Interviewer: The binder covers a patch of helix, strand and loop on a PadR-like transcriptional regulator from Actinomycetota. The target sequence is: MTNEDRRPVWLRGVLDFCLLALLADGEAYGYELARRLEEHGLGTVPGGSLYPALLRREKLGHLRAEWRAGEGGPGRKYYAITPTGRAALEREAVAWRGFAAGVEATITGVAAR

The starting antibody Fv is: VH: EVQLVQSGAEVKKPGASVKVSCKASGYIFTIYSIHWVRQAPGQGLEWMGRIYARKGKINYAQKFQGRVTMTRDTSISTAYMELSRLRSDDTAVYYCARDFLDYWGQGTLVTVSS VL: QSVLTQPPSVSEAPRQRVTISCSGSSSNIGKYSAHWYQQLPGKAPKLLIYYNEERPAGVSDRFSGSKSGTSASLAISGLQSEDEADYYCAAGEGSPTTLVFGGGTKLTVL

The predicted pose of the binder on its target:
Amino acid sequence: MTNEDRRPVWLRGVLDFCLLALLADGEAYGYELARRLEEHGLGTVPGGSLYPALLRREKLGHLRAEWRAGEGGPGRKYYAITPTGRAALEREAVAWRGFAAGVEATITGVAAR
Amino acid sequence: EVQLVQSGAEVKKPGASVKVSCKASGYIFTIYSIHWVRQAPGQGLEWMGRIYARKGKINYAQKFQGRVTMTRDTSISTAYMELSRLRSDDTAVYYCARDFLDYWGQGTLVTVSS
Amino acid sequence: QSVLTQPPSVSEAPRQRVTISCSGSSSNIGKYSAHWYQQLPGKAPKLLIYYNEERPAGVSDRFSGSKSGTSASLAISGLQSEDEADYYCAAGEGSPTTLVFGGGTKLTVL
Repeated sequence: MTNEDRRPVWLRGVLDFCLLALLADGEAYGYELARRLEEHGLGTVPGGSLYPALLRREKLGHLRAEWRAGEGGPGRKYYAITPTGRAALEREAVAWRGFAAGVEATITGVAAR
Repeated sequence: EVQLVQSGAEVKKPGASVKVSCKASGYIFTIYSIHWVRQAPGQGLEWMGRIYARKGKINYAQKFQGRVTMTRDTSISTAYMELSRLRSDDTAVYYCARDFLDYWGQGTLVTVSS
Repeated sequence: QSVLTQPPSVSEAPRQRVTISCSGSSSNIGKYSAHWYQQLPGKAPKLLIYYNEERPAGVSDRFSGSKSGTSASLAISGLQSEDEADYYCAAGEGSPTTLVFGGGTKLTVL
């Protein structure tokens, strides 16, 4: 049986942008970020997709990672947005709104709204 | 050309409240926090708290918990800090600053005297 | 009283190097990043260093930051008269979203 959920496919191209946007709200570790993506209706994001996306943004200097001791549990790698990352989010959000409007225009009338 | 422009100086009596505004321009207000920092004459910087513009999430310094209220109006890119039950030792310059405290307003002198 | 301790003043000759210390604890610098601010007389503060060692655009590489254990340091090399200012460290305290400042250090260039 085929899986009809297209969200993982669509998210592949924008996952690191979404993670940057979530981290603008405050620092978090990977599991917490995955949970927040699910809460936004973007589906379940496996670690095999999540952590490479975080690493890409870290290599660009948009995120900074830091290990911290957990409270009553294992230590965690926390991610925080940088000033460079906020500037990048700002530019990309503007560009994304234009791109998303183009997608919506392309599919206008296909899905009744 | 990020700018944070604050409301003008205020003179207050003990027991009053003051509300300082901080209007932002030159950036997308909603994806940054605004911090409030004060400096009494001849003294150091004192962090009062922050508000995240998009979601309105607030963190207050423990010292000001119960006396300070931070708000924002995203439609006009403006943050507000209100300090109540003023005392003479609240006399200070009050600054707003963006995330990382990378851009600061010009400061607002609040004088509390009887 | 500040939980981050800085010397009240430091002085050094032009073209020399000075270091300003910021002593904290496990609840602040030991766990969270340190940041540094310069305040020229009569001016609002200016960010010099964030996340322990990073310089924003437009800040001279004469300014450098470091962190070791529960202490942070700001170093200024090639001192110039325009470096005379108050310098503040800051860090998270108990959480990443609660900030504290050091008491400040007045730098004099003799």

What is that surface like?

Designer: Largely charged: D25, R86 and E90 face the heavy chain, and R64 and R68 the light. Binder residues carry H: or L:, numbered sequentially along each chain; unprefixed residues are the target's. Nothing here has been made or tested, so structures and binding effects are all predictions.

Interviewer: Does H:I28T/H:I31F sacrifice binding strength?

Designer: Yes, predicted strength falls. In CDR-H1, threonine adds a hydrogen bond to E90, and phenylalanine extends the packing on L89 and E90 to A93. Those gains don't explain the decline.

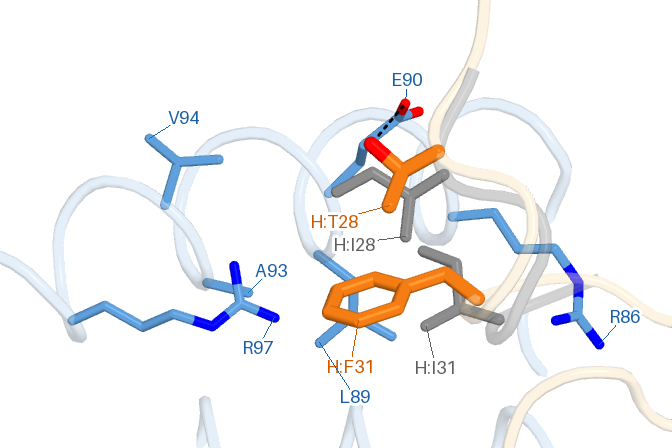
H:I28T/H:I31F near L89, E90 and A93, with old side chains gray, new ones orange and target residues blue. These views use one predicted model apiece and draw its polar contacts as dashes; the text follows the consensus of the predictions, so the two can differ.

Interviewer: If I'm considering ordering H:Y27F/H:Y32L, should I expect better or worse binding?

Designer: Far worse, with no reliable predicted pose. H:Y27 only grazes E90, but H:Y32 hydrogen-bonds to it and lies against R86. Leucine has neither hydroxyl nor ring, making it the likelier culprit.

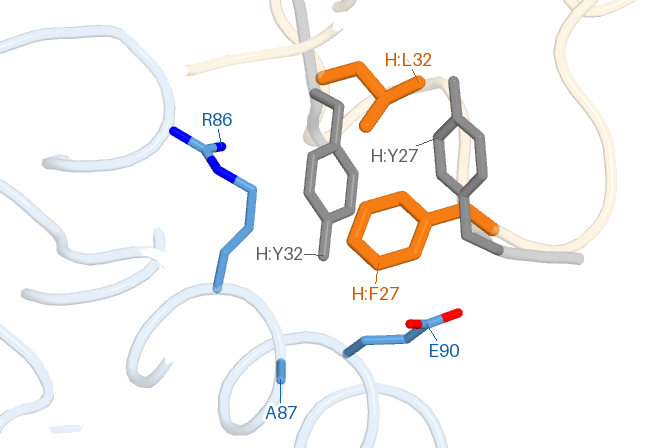
H:Y27F/H:Y32L near R86 and E90.

Interviewer: Claim: H:F100L/L:S33T beats the parent. Agree?

Designer: Disagree; modelled binding is worse. The CDR-H3 phenylalanine spans T82 and P83, whereas the smaller leucine reaches only P83. Threonine, like serine, just brushes E66, and the salt bridge from L:E53 to R64 disappears.

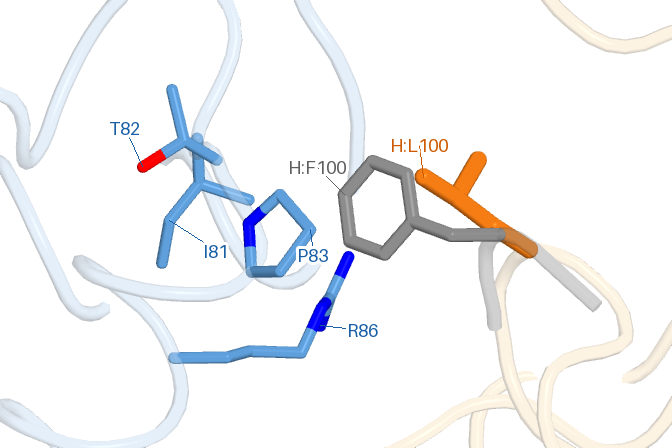
H:F100L near T82 and P83.

Interviewer: Does H:D99L/L:S33N cost any strength?

Designer: Yes, a great deal in the prediction, which finds no convincing pose. L:S33 is marginal in this parent, but H:D99 in CDR-H3 forms a salt bridge with R86 that uncharged leucine cannot replace.

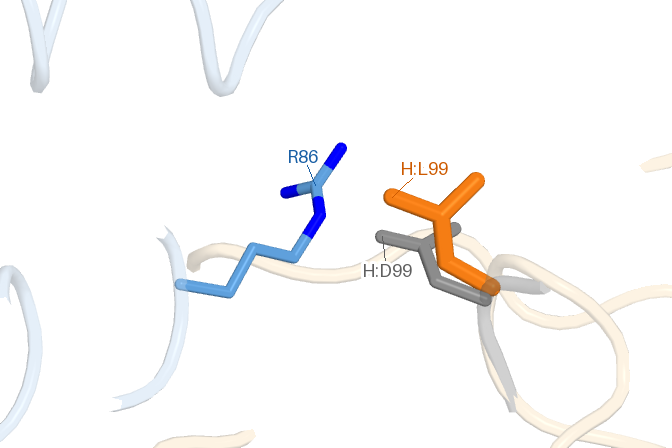
H:D99L near R86, overlaid on the parent's pose.

Interviewer: Would H:Y27S/H:Y32K bind better or worse?

Designer: Much worse, by prediction, and its placement is uncertain. Both tyrosine rings go, and lysine would bring positive charge beside R86, a plausible source of repulsion.

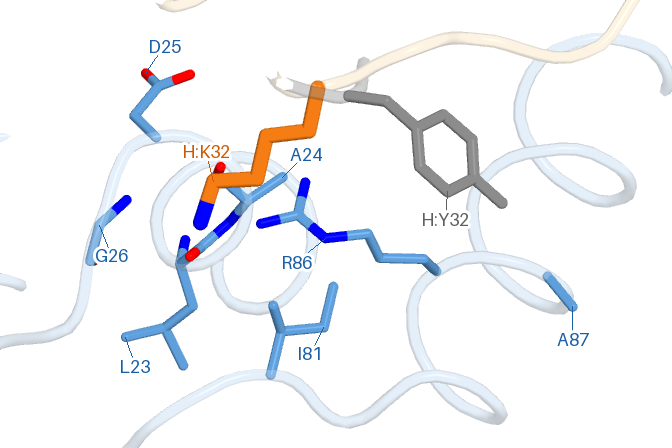
H:Y27S/H:Y32K, showing H:Y32K near R86 on the parent's pose.

Interviewer: Suppose I call H:I28L/L:P56Y the better binder.

Designer: I agree; predicted binding improves, and this becomes the parent. Leucine keeps isoleucine's backbone hydrogen bond and packing with E90. In CDR-L2, tyrosine settles against P83, where proline had no lasting contact. Aromatic rings pack well on proline, so that may be the gain, though neither mutation appears alone.

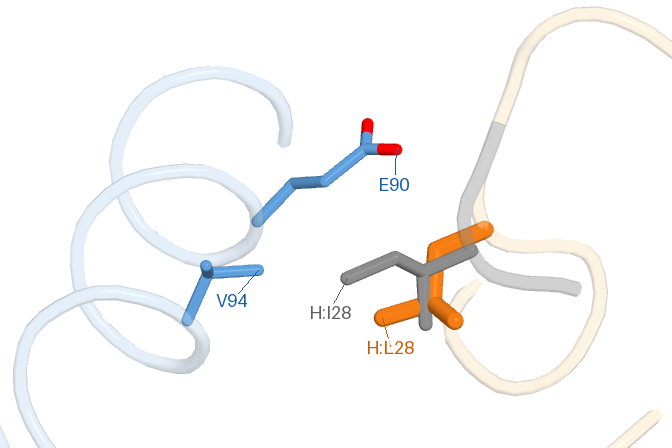
H:I28L near E90 and V94.

Interviewer: Is strength sacrificed with H:D99W/L:K31M?

Designer: Yes, computed strength drops sharply. Tryptophan spreads across I81, T82, P83 and R86 but forfeits the salt bridge. H:F100 leaves T82 and L:Y56 leaves P83, perhaps crowded out. Methionine keeps lysine's backbone hydrogen bond to R68 without its packing.

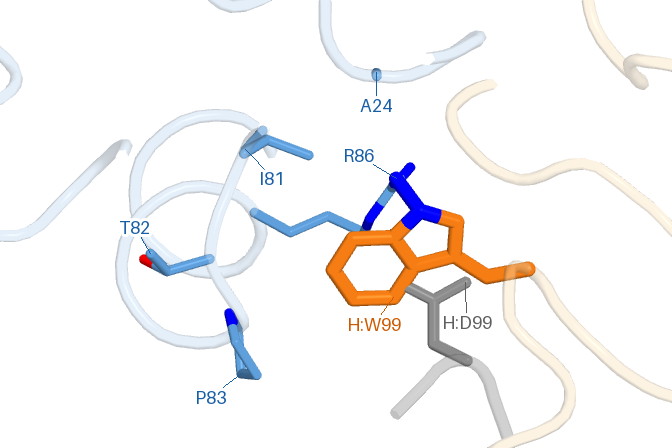
H:D99W near I81, T82, P83 and R86.

Interviewer: Is H:Y52F/L:E53D a better or worse one to order?

Designer: Neither; predicted binding is about the same, so the parent stays. In CDR-H2, phenylalanine gives up the hydrogen bond to D25 but rests on A24 and D25, suggesting the hydroxyl is dispensable. Aspartate, though shorter than glutamate, still pairs with R64.

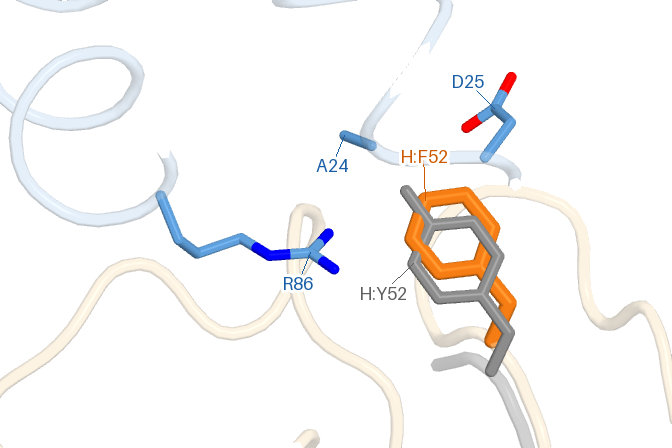
H:Y52F near A24 and D25.

Interviewer: Agree or disagree: L:S33M/L:Y51W binds better?

Designer: Disagree; it is predicted to be far worse. In this parent L:S33 hydrogen-bonds to E66, which methionine merely touches. Tryptophan packs against R64, A80 and T82 but loses tyrosine's hydrogen bonds with R64 and the I81 backbone. The L:Y56 contact with P83 and a salt bridge from L:K67 to E66 also go. Bulk seems a poor substitute for polar pairing along these strands.

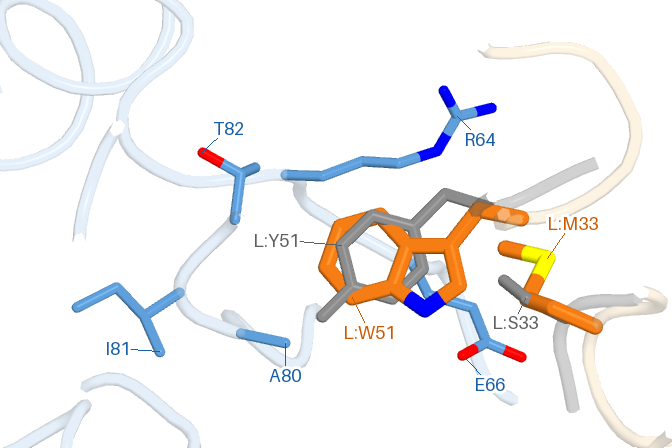
L:S33M/L:Y51W near R64, E66, I81 and T82.

Interviewer: Does H:L28F/L:T97H give up strength?

Designer: No, predicted strength improves, and both mutations carry forward. Phenylalanine keeps the E90 contacts and reaches hydrophobic V94. In CDR-L3, histidine hydrogen-bonds to E27, where threonine had no stable partner. Either could help. CDR-H2 also rearranges: H:K55 lets go of D25, H:Y52 trades its D25 hydrogen bond for packing on G26, and H:R54 bonds to the A21 backbone.

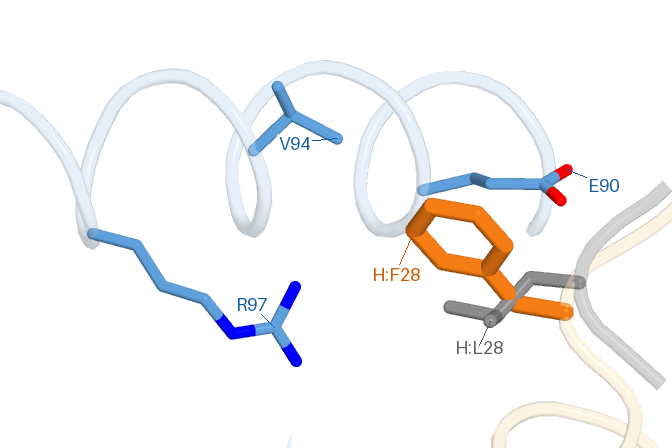
H:L28F near E90 and V94.

Interviewer: Better or worse with H:D99Q/L:Y32H?

Designer: Expected binding is much worse, without a dependable pose. Glutamine is polar but neutral, so it cannot balance R86's charge. Histidine also shrinks the CDR-L1 ring that lies against R68, so the blame may be shared.

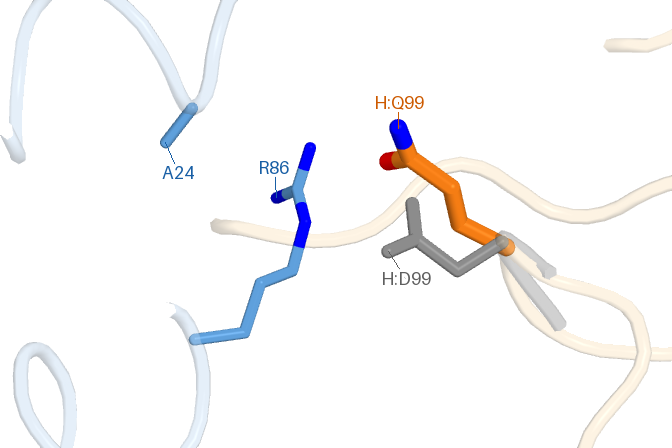
H:D99Q near A24 and R86.

Interviewer: My claim is that L:Y32R/L:Y51M improves on the parent.

Designer: The prediction disagrees; it binds worse. Arginine gains a salt bridge with E27 but sits near like-charged R68, and L:H97 loses its E27 bond. Methionine preserves tyrosine's R64 and T82 contacts but has no hydroxyl for the I81 backbone. H:F100 newly touches I81, apparently too little compensation.

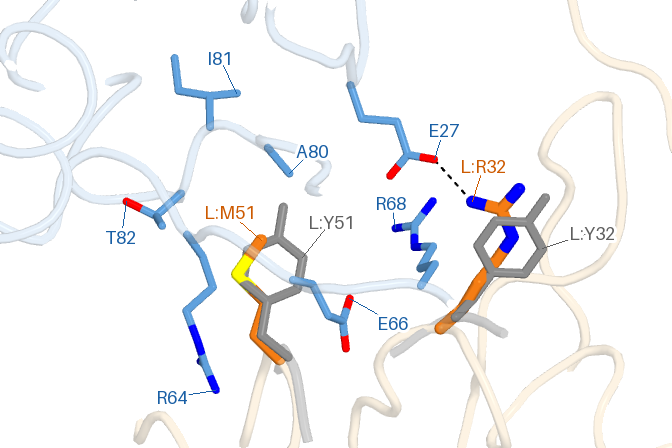
L:Y32R/L:Y51M near E27, R64, R68 and I81.

Interviewer: Does L:Y32D/L:E53D weaken binding?

Designer: Yes, in the model. L:D32 swaps packing on R68 for a salt bridge but approaches negative E66. With both charges nearby, this site may prefer neutral tyrosine. L:D53 misses R64 this time, and although L:P96 gains contact with R68, the hydrogen bonds from L:K31 to R68 and L:H97 to E27 break.

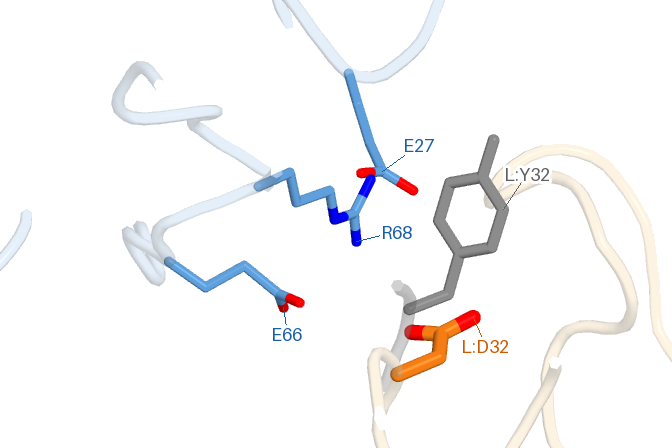
L:Y32D near E27, E66 and R68.

Interviewer: If I order H:D99G/L:S95N, is binding better or worse?

Designer: Predicted binding drops steeply, and no pose is trustworthy. L:S95 has no consistent target contact, which points toward glycine: it removes the side chain that pairs with R86 and may loosen CDR-H3.

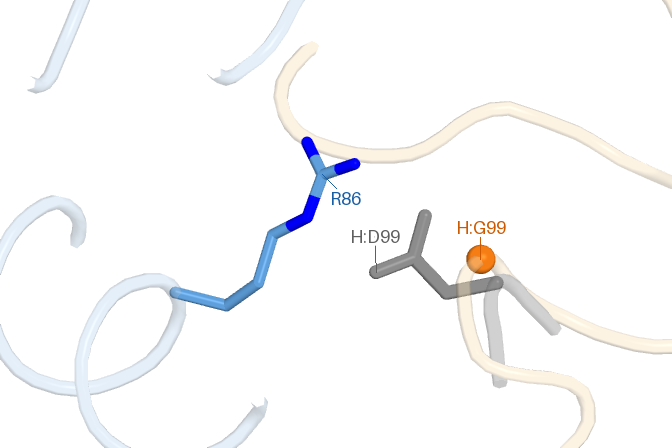
H:D99G near R86, placed on the parent's pose.

Interviewer: Claim: H:Y52S/L:Y50E is the stronger binder.

Designer: Disagree; it is modelled as far weaker, with no settled pose. Serine is probably too small to cover D25 and G26 as tyrosine does. Glutamate replaces a framework ring against nonpolar P83 with a charge. Either could be responsible.

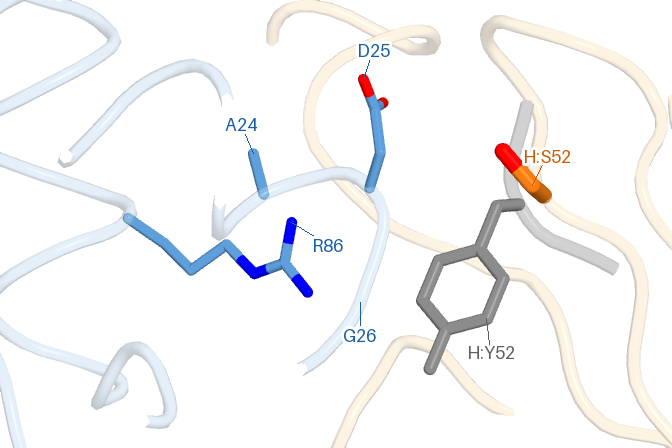
H:Y52S near D25 and G26, superposed on the parent's pose.

Interviewer: Is any strength lost with H:Y32Q/L:E53N?

Designer: Yes, predicted binding weakens. Glutamine only skims R86 and lacks tyrosine's bond to E90. Neutral asparagine gives up the R64 salt bridge, and L:K31 loses its backbone bond to R68.

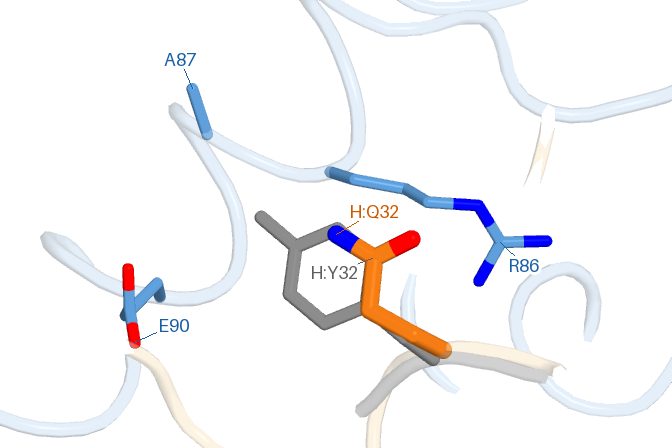
H:Y32Q near R86 and E90.

Interviewer: And H:R54K/H:D99Y, better or worse?

Designer: Far worse in the prediction, which cannot place it confidently. Lysine stays positive but may not reproduce arginine's hold on both D25 and the A21 backbone. Tyrosine removes the charge facing R86, and every variant lacking that aspartate fares very poorly, though always alongside another mutation.

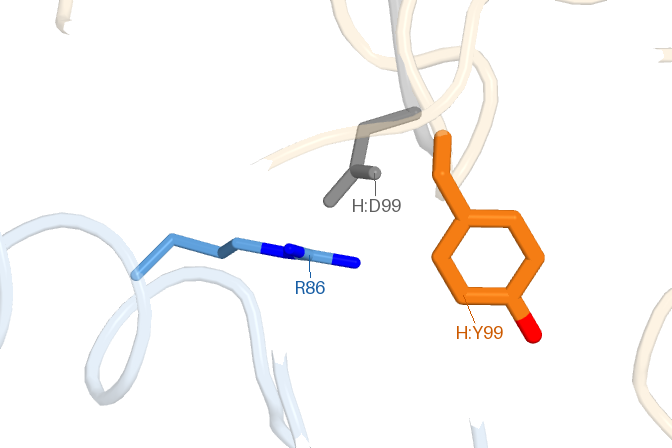
H:D99Y near R86, laid over the parent's pose.

Interviewer: Which design comes out best?

Designer: The one with H:I28F/L:P56Y/L:T97H relative to the start. Its interface is confidently modelled, and its predicted binding is far better. Its sequence is: VH: EVQLVQSGAEVKKPGASVKVSCKASGYFFTIYSIHWVRQAPGQGLEWMGRIYARKGKINYAQKFQGRVTMTRDTSISTAYMELSRLRSDDTAVYYCARDFLDYWGQGTLVTVSS VL: QSVLTQPPSVSEAPRQRVTISCSGSSSNIGKYSAHWYQQLPGKAPKLLIYYNEERYAGVSDRFSGSKSGTSASLAISGLQSEDEADYYCAAGEGSPHTLVFGGGTKLTVL

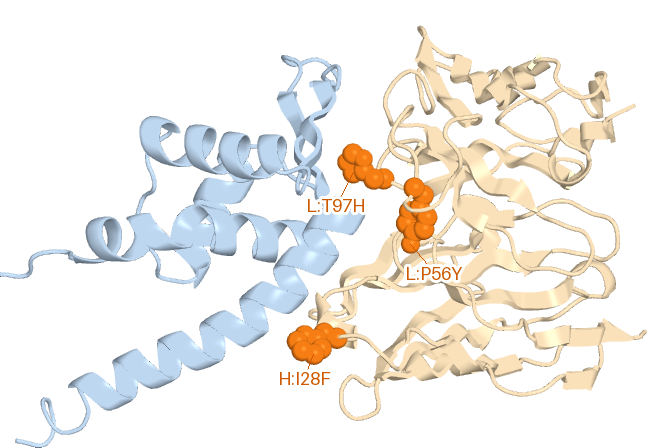
The final complex, with the target pale blue, the binder pale orange and side chains differing from the start as orange spheres.

Interviewer: What does this target want from a binder?

Designer: The predictions favor H:D99 paired with R86, and H:Y32 spanning R86 and E90. They favor aromatic rings at H:F100, L:Y50 and L:Y56 around P83, H:F28 against V94, and position H:52 over D25. The remaining polar partners are L:Y51 for the I81 backbone, L:S33 for E66, L:H97 for E27, H:R54 for D25, and the acids L:E53 and L:E54 for R64.

They argue against removing the acid at H:99, putting either charge at L:32, shrinking the interface rings, or trading hydrogen bonds for bulk along the strands. Because the mutations come in pairs, each single-position preference remains an inference.